Q: The target is a phage protein from Collimonas, possibly a single domain of it: MADCEYVRQHYGVPACIGRRVVVYGKPAIISADRGHYIGITYDADRPGVIRNAHPTSEVEYLDMGTVRPMTRGQRRYLHWLEVADCFPDWKFGDWVKSSYAREADHA

The starting minibinder is: SKKMSLKELKEVISKIFKENPDPDLVQDVIDTKQQALNIKDPEDRANWVIRSAKYAAEDVKNPKAKKLALKLAKILTRLKAQGVSFDKVLKAQ

Here is the predicted structure of the unmutated complex.
């Protein structure tokens, strides 16, 4: 359960999951509690990409927003990465076209 | 030695950039350095560099890139334990 409590207490900034920010001039949203730091998803990133950012290094804190949910394709890709060692000559596209990806969706 | 550990750091950073096995890892290395330069407290700066490298190693999925990211995190941890200034560490990158 993530709430960025350490960051708020230690750095005195209004960090929480769902907080919109601008980091080095790029708009983002806090999407994860990274303990001592914030996990952010840039607006230009696909949903579910989380990057580590220092809470006071060129960060502007804005109003609240909504963290975009991962797409089905992204969830399938992450599942692929869990099993990719079993298919050393395959790429993600090979796995998606196979029955294995369809089986994973019903599990 | 401190000199050997700094040499190893330069080599692993060079491999990350030259081989570019994972563009997200490359960008994480760039962003970590950029942000570290704006952290005034030396202990906070060193911890930021080390802990960010550990998060990157956990997040990287590509096996070749993950091996490099784990090596980077290990070298950075060793450099701090050896008492090397992270100003010097950042310059070596």
């Amino acid at each position: 359960m993530a709430d960025c409590e350490y960051v708020r207490q230690h750095y005195g900034v209004p960090a929480c999951i769902g907080r919109r920010v601008v980091v080095y001039g790029k708009p983002a949203i806090i999407s994860a509690d990274r303990g001592h730091y914030i996990g952010i998803t840039y607006d230009a990133d696909r949903p579910g990409v989380i990057r580590n950012a220092h809470p006071t290094s060129e960060v502007e804190y804005l109003d609240m927003g909504t963290v975009r949910p991962m797409t089905r394709g992204q969830r399938r890709y992450l599942h692929w990465l869990e099993v990719a060692d079993c298919f050393p000559d395959w790429k993600f596209g090979d796995w998606v076209k196979s029955s294995y990806a369809r089986e994973a969706d019903h599990a | 030695s401190k000199k050997m550990s700094l040499k190893e750091l330069k080599e692993v950073i060079s491999k990350i950039f030259k081989e570019n096995p994972d563009p997200d890892l490359v960008q994480d290395v760039i962003d970590t350095k950029q942000q570290a330069l704006n952290i005034k407290d030396p202990e906070d700066r060193a911890n930021w560099v080390i802990r960010s490298a550990k998060y990157a190693a956990e997040d990287v999925k590509n096996p070749k890139a993950k091996k490099l990211a784990l090596k980077l995190a290990k070298i950075l941890t060793r450099l701090k334990a050896q008492g090397v200034s992270f100003d010097k560490v950042l310059k070596a990158q």

A: All structures and effects described here are computed predictions, not measurements.

Q: Does the binder gain or lose affinity with D24→E?

A: Neither; predicted affinity is about unchanged. Both acids, in the binder's second helix, form a salt bridge with target R51, which appears to tolerate the extra length. D24 stays.

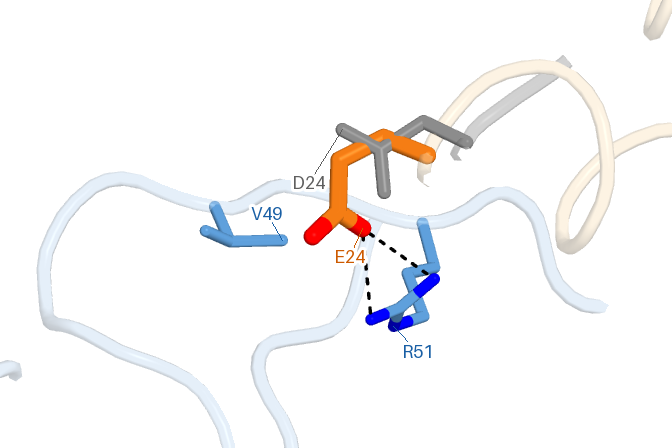
D24→E beside target V49 and R51, with the old side chain gray, the new one orange and target residues blue. The close-ups each come from a single predicted structure, whose polar contacts are dashed; some don't hold up in repeat predictions, and the text doesn't count them.

Q: What does N38→L + R51→Y + S52→A do to affinity?

A: Lowers it, in the prediction. Binder N38, R51 and S52 hydrogen-bond to target Y24, H36 and N52, respectively. The candidate cannot be placed reliably, perhaps because it gives up these polar side chains, though no single mutation can be blamed.

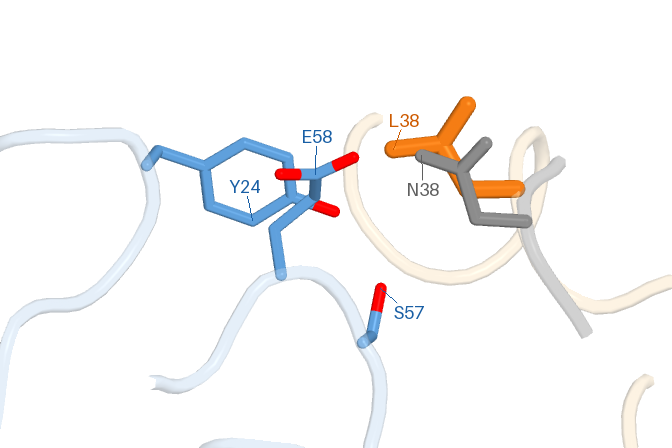
N38→L with target Y24, S57 and E58.

Q: Does N38→R + D44→L + K61→L strengthen binding?

A: No, predicted binding gets much weaker, with no dependable docking. The candidate alters the binder's contacts with target Y24 and L81 and removes D44's hydrogen bonds to target Y11 and H54. Leucine's side chain cannot make such bonds, which may contribute.

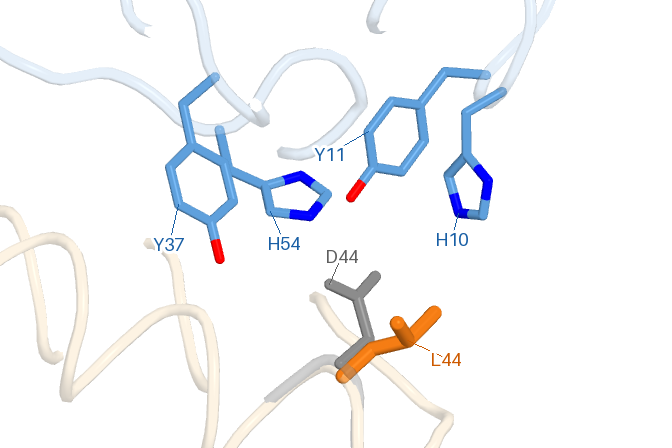
D44→L overlaid on the earlier pose, with target H10, Y11, Y37 and H54.

Q: Is affinity gained or lost with W48→F + Y55→N?

A: Gained, by a large predicted margin. In the binder's third helix, F48 keeps tryptophan's backbone hydrogen bond to target Y37 and its packing against Y37, A53 and H54, but leaves N52. Binder N55 still lies against target R34 and N52, trading a hydrogen bond to R34's backbone for one to N52. Smaller side chains may let the helix sit better, though their contributions cannot be separated. This becomes the working design.

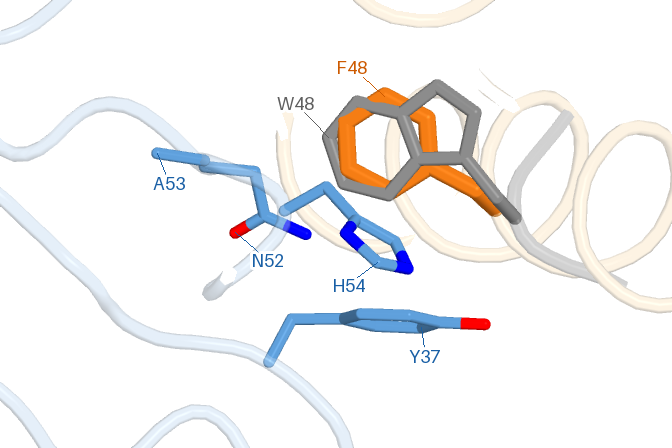
W48→F with target Y37, N52, A53 and H54.

Q: How does F48→I affect affinity?

A: It lowers predicted affinity sharply, and no credible pose emerges. Branched isoleucine probably cannot replace a flat ring against target Y37, A53 and H54. F48 stays.

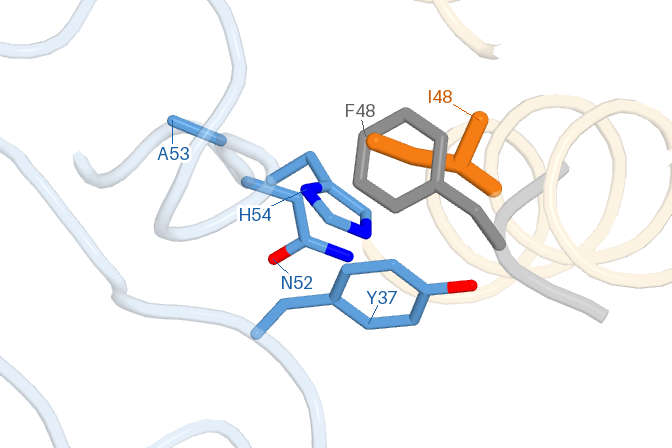
F48→I with target Y37, N52, A53 and H54.

Q: Does R51→I make the binder hold more tightly?

A: Yes, modelled binding strengthens. Binder R51 now only rests against target Y37, and isoleucine keeps that contact, while binder D44 gains hydrogen bonds to Y37. A compact hydrophobic side chain plausibly suits this ring. I51 joins the working design.

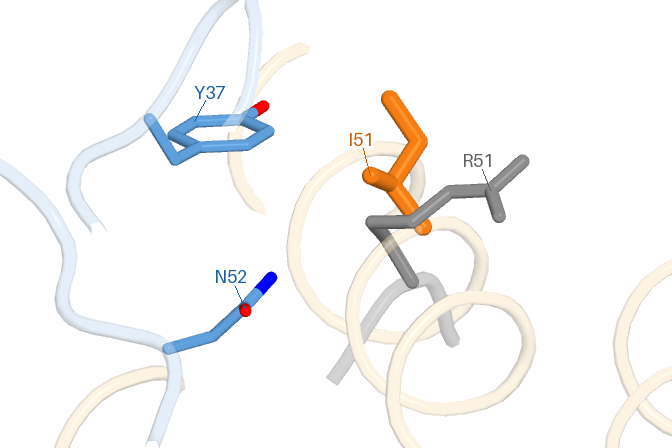
Binder R51→I with target Y37 and N52.

Q: Does D24→Q + K64→Y gain or lose affinity?

A: Neither; computed affinity holds about steady. Binder D24 has salt bridges to target R46 and R51, whereas neutral glutamine only grazes V49, I50 and R51. Binder position 64 makes no lasting contact either way. The bridges seem dispensable, but the working design is unchanged.

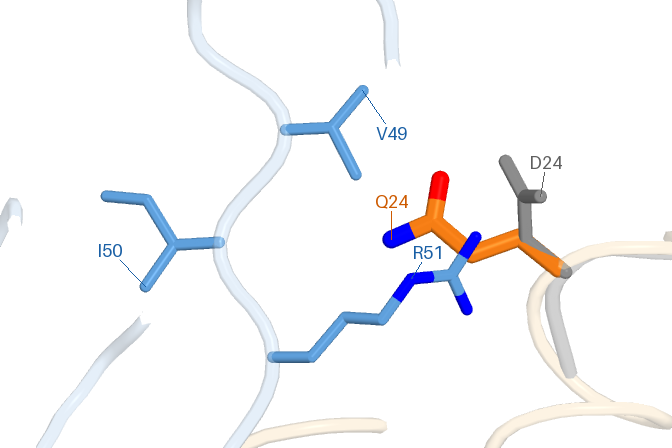
D24→Q with target V49, I50 and R51, the old binder overlaid on the new pose.

Q: What happens to affinity with D28→S + K61→N + K64→S?

A: It rises in the prediction. Binder position 28 loses its salt bridge to target R51, loop position 61 moves from target L78 and E82 to L81, and position 64 still has no regular partner. Binder Q35 gains packing against target S57, but the contacts do not clearly explain the improvement. All three mutations are carried forward.

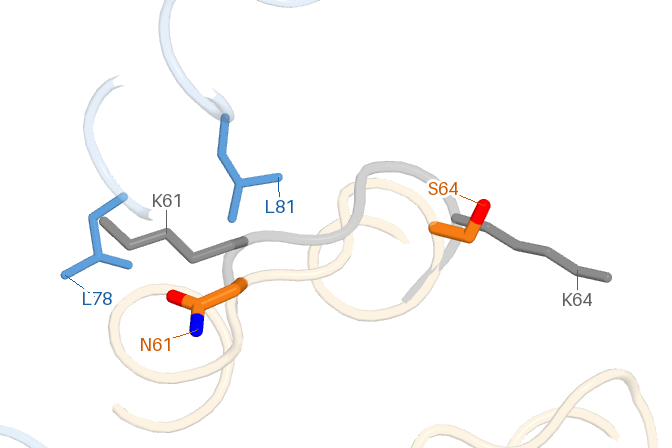
K61→N and K64→S with target L78 and L81, the old binder overlaid on the new pose.

Q: Does Q34→N strengthen binding?

A: No, binding is predicted to weaken. Binder Q34, in the second helix, lies against target Y24. Asparagine, one carbon shorter, hardly reaches the ring, so length probably matters. Q34 stays.

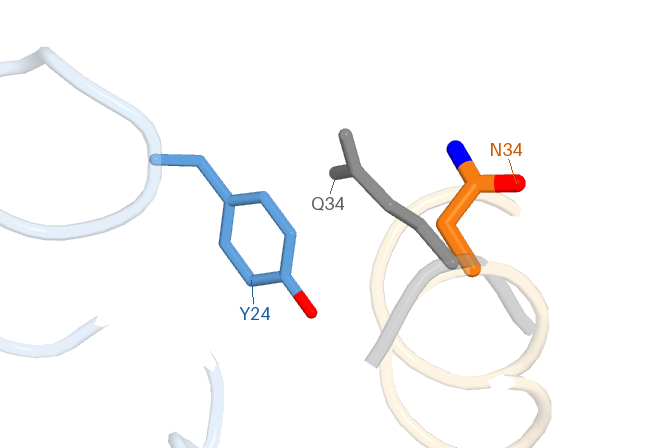
Q34→N with target Y24.

Q: Tell me whether Q27→W gains or loses affinity.

A: It loses a great deal of predicted affinity. Both residues only brush target R51. Although some contacts appear elsewhere, binder Q34 leaves target Y24 and binder Q35 leaves target S57. The bulky ring may unsettle the second helix, and Q27 is kept.

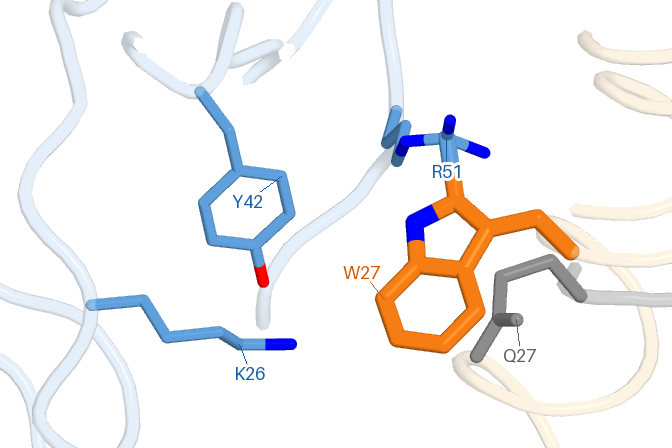
Q27→W with target K26, Y42 and R51.

Q: What does I51→S + S52→E do to affinity?

A: Lowers it steeply in the model, leaving the pose uncertain. Serine offers target Y37 little packing surface, and glutamate may be too large where binder S52 hydrogen-bonds to target N52. Either could be responsible.

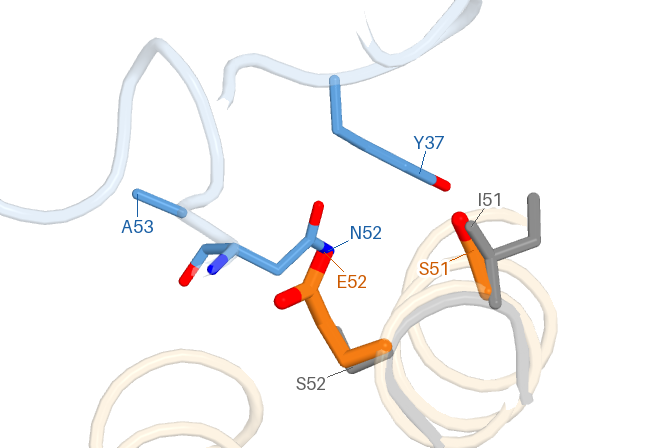
I51→S and S52→E overlaid on the earlier pose, with target Y37, N52 and A53.

Q: Is binding stronger with F48→R + I51→Q + N61→M?

A: No, it is expected to be far weaker, and the binder finds no convincing placement. Both hydrophobic side chains against target Y37 become polar, a plausible cause, although the residue against target L81 changes too.

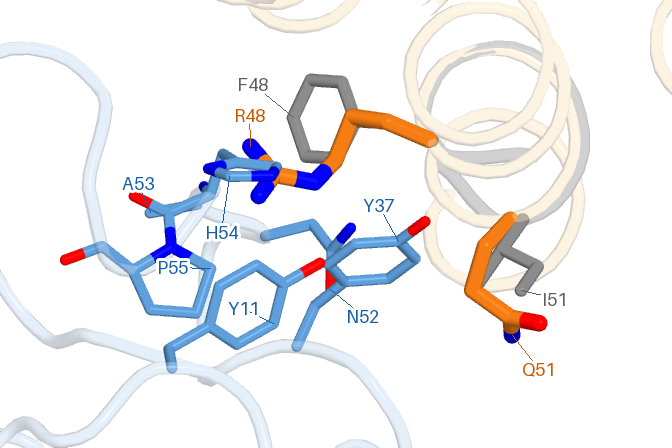
F48→R and I51→Q overlaid on the earlier pose, with target Y11, Y37, N52, A53, H54 and P55.

Q: On the present working design, does F48→I gain or lose affinity?

A: It again loses heavily in the prediction, without a reliable pose. Seeing this in both backgrounds suggests that hydrophobicity alone is insufficient against target Y37, A53 and H54.

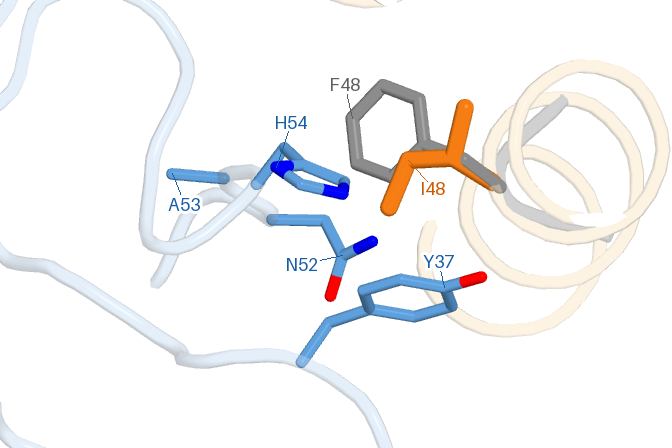
F48→I overlaid on the earlier pose, with target Y37, N52, A53 and H54.

Q: How does affinity respond to Q34→I + N55→D + N61→L?

A: Predicted affinity falls sharply. The pose shifts: binder I34 leaves target Y24, binder L61 meets target L78 instead of L81, and binder Q35 and N38 lose their hydrogen bonds to target S57 and Y24. Binder D55 remains against target R34 and N52. Loosening of the second helix may matter, but the mutations are not separated.

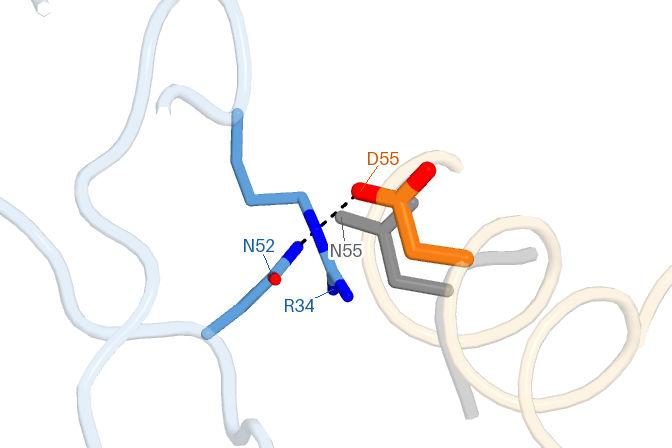
N55→D with target R34 and N52.

Q: Does F48→V + N55→D strengthen binding?

A: No, modelled binding is much weaker. The binder docks differently, with V48 against target Y77 and F92, and D55 forming salt bridges to target R72 and R76. These contacts evidently do not make up for the original ones.

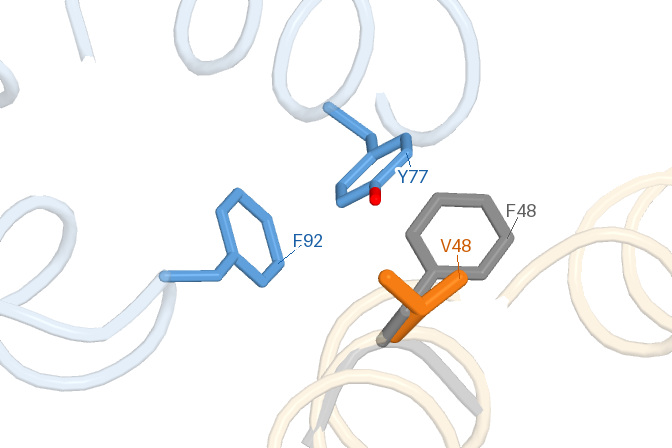
F48→V with target Y77 and F92, the old binder overlaid on the new pose.

Q: Does N55→D alone gain or lose affinity?

A: It loses much of its predicted affinity, and no trustworthy pose remains. An acid near target R34 might look attractive, and the contacts do not explain the loss. Perhaps burying a charge against target R34 and N52 is costly. N55 stays.

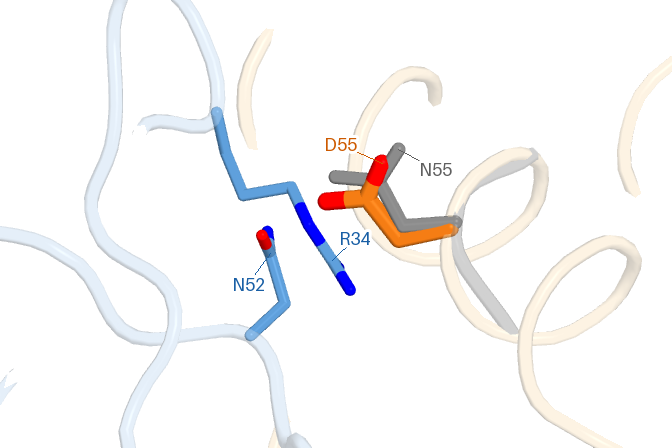
N55→D overlaid on the earlier pose, with target R34 and N52.

Q: Which design is best overall, and what does this target want?

A: The best carries D28→S + W48→F + R51→I + Y55→N + K61→N + K64→S and is predicted to bind far better than the start: SKKMSLKELKEVISKIFKENPDPDLVQSVIDTKQQALNIKDPEDRANFVIISAKNAAEDVNNPSAKKLALKLAKILTRLKAQGVSFDKVLKAQ

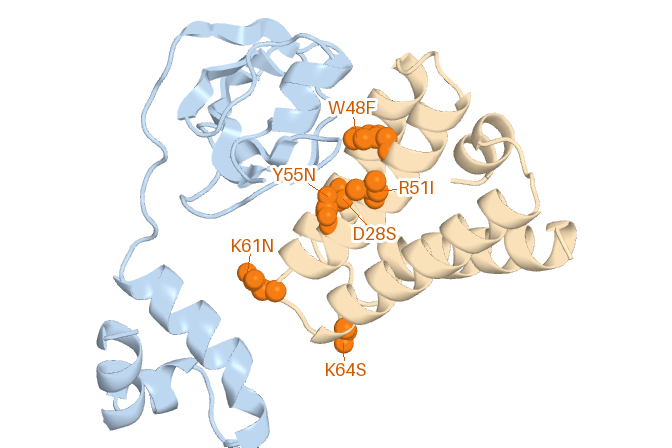
The final complex, target pale blue and binder pale orange, with changed side chains as orange spheres.

In the binder's third helix, the predictions favor an aromatic ring at 48, best seen with phenylalanine, against target Y37, A53 and H54. They favor compact, hydrophobic I51 against target Y37 and neutral N55 against target R34 and N52. Binder D44 hydrogen-bonds to target Y11, Y37 and H54, S52 hydrogen-bonds to target N52, and D59 pairs with target R34, though none is tested alone.

In the second helix, they favor keeping Q34 long enough to reach target Y24, with Q35 contacting target Y24, A53, H54 and S57, and N38 hydrogen-bonding to Y24. The salt bridges from binder positions 24 and 28 appear less important.

The changes to avoid, by these predictions, are losing the ring at 48, putting aspartate at 55, shortening Q34 and introducing tryptophan at 27.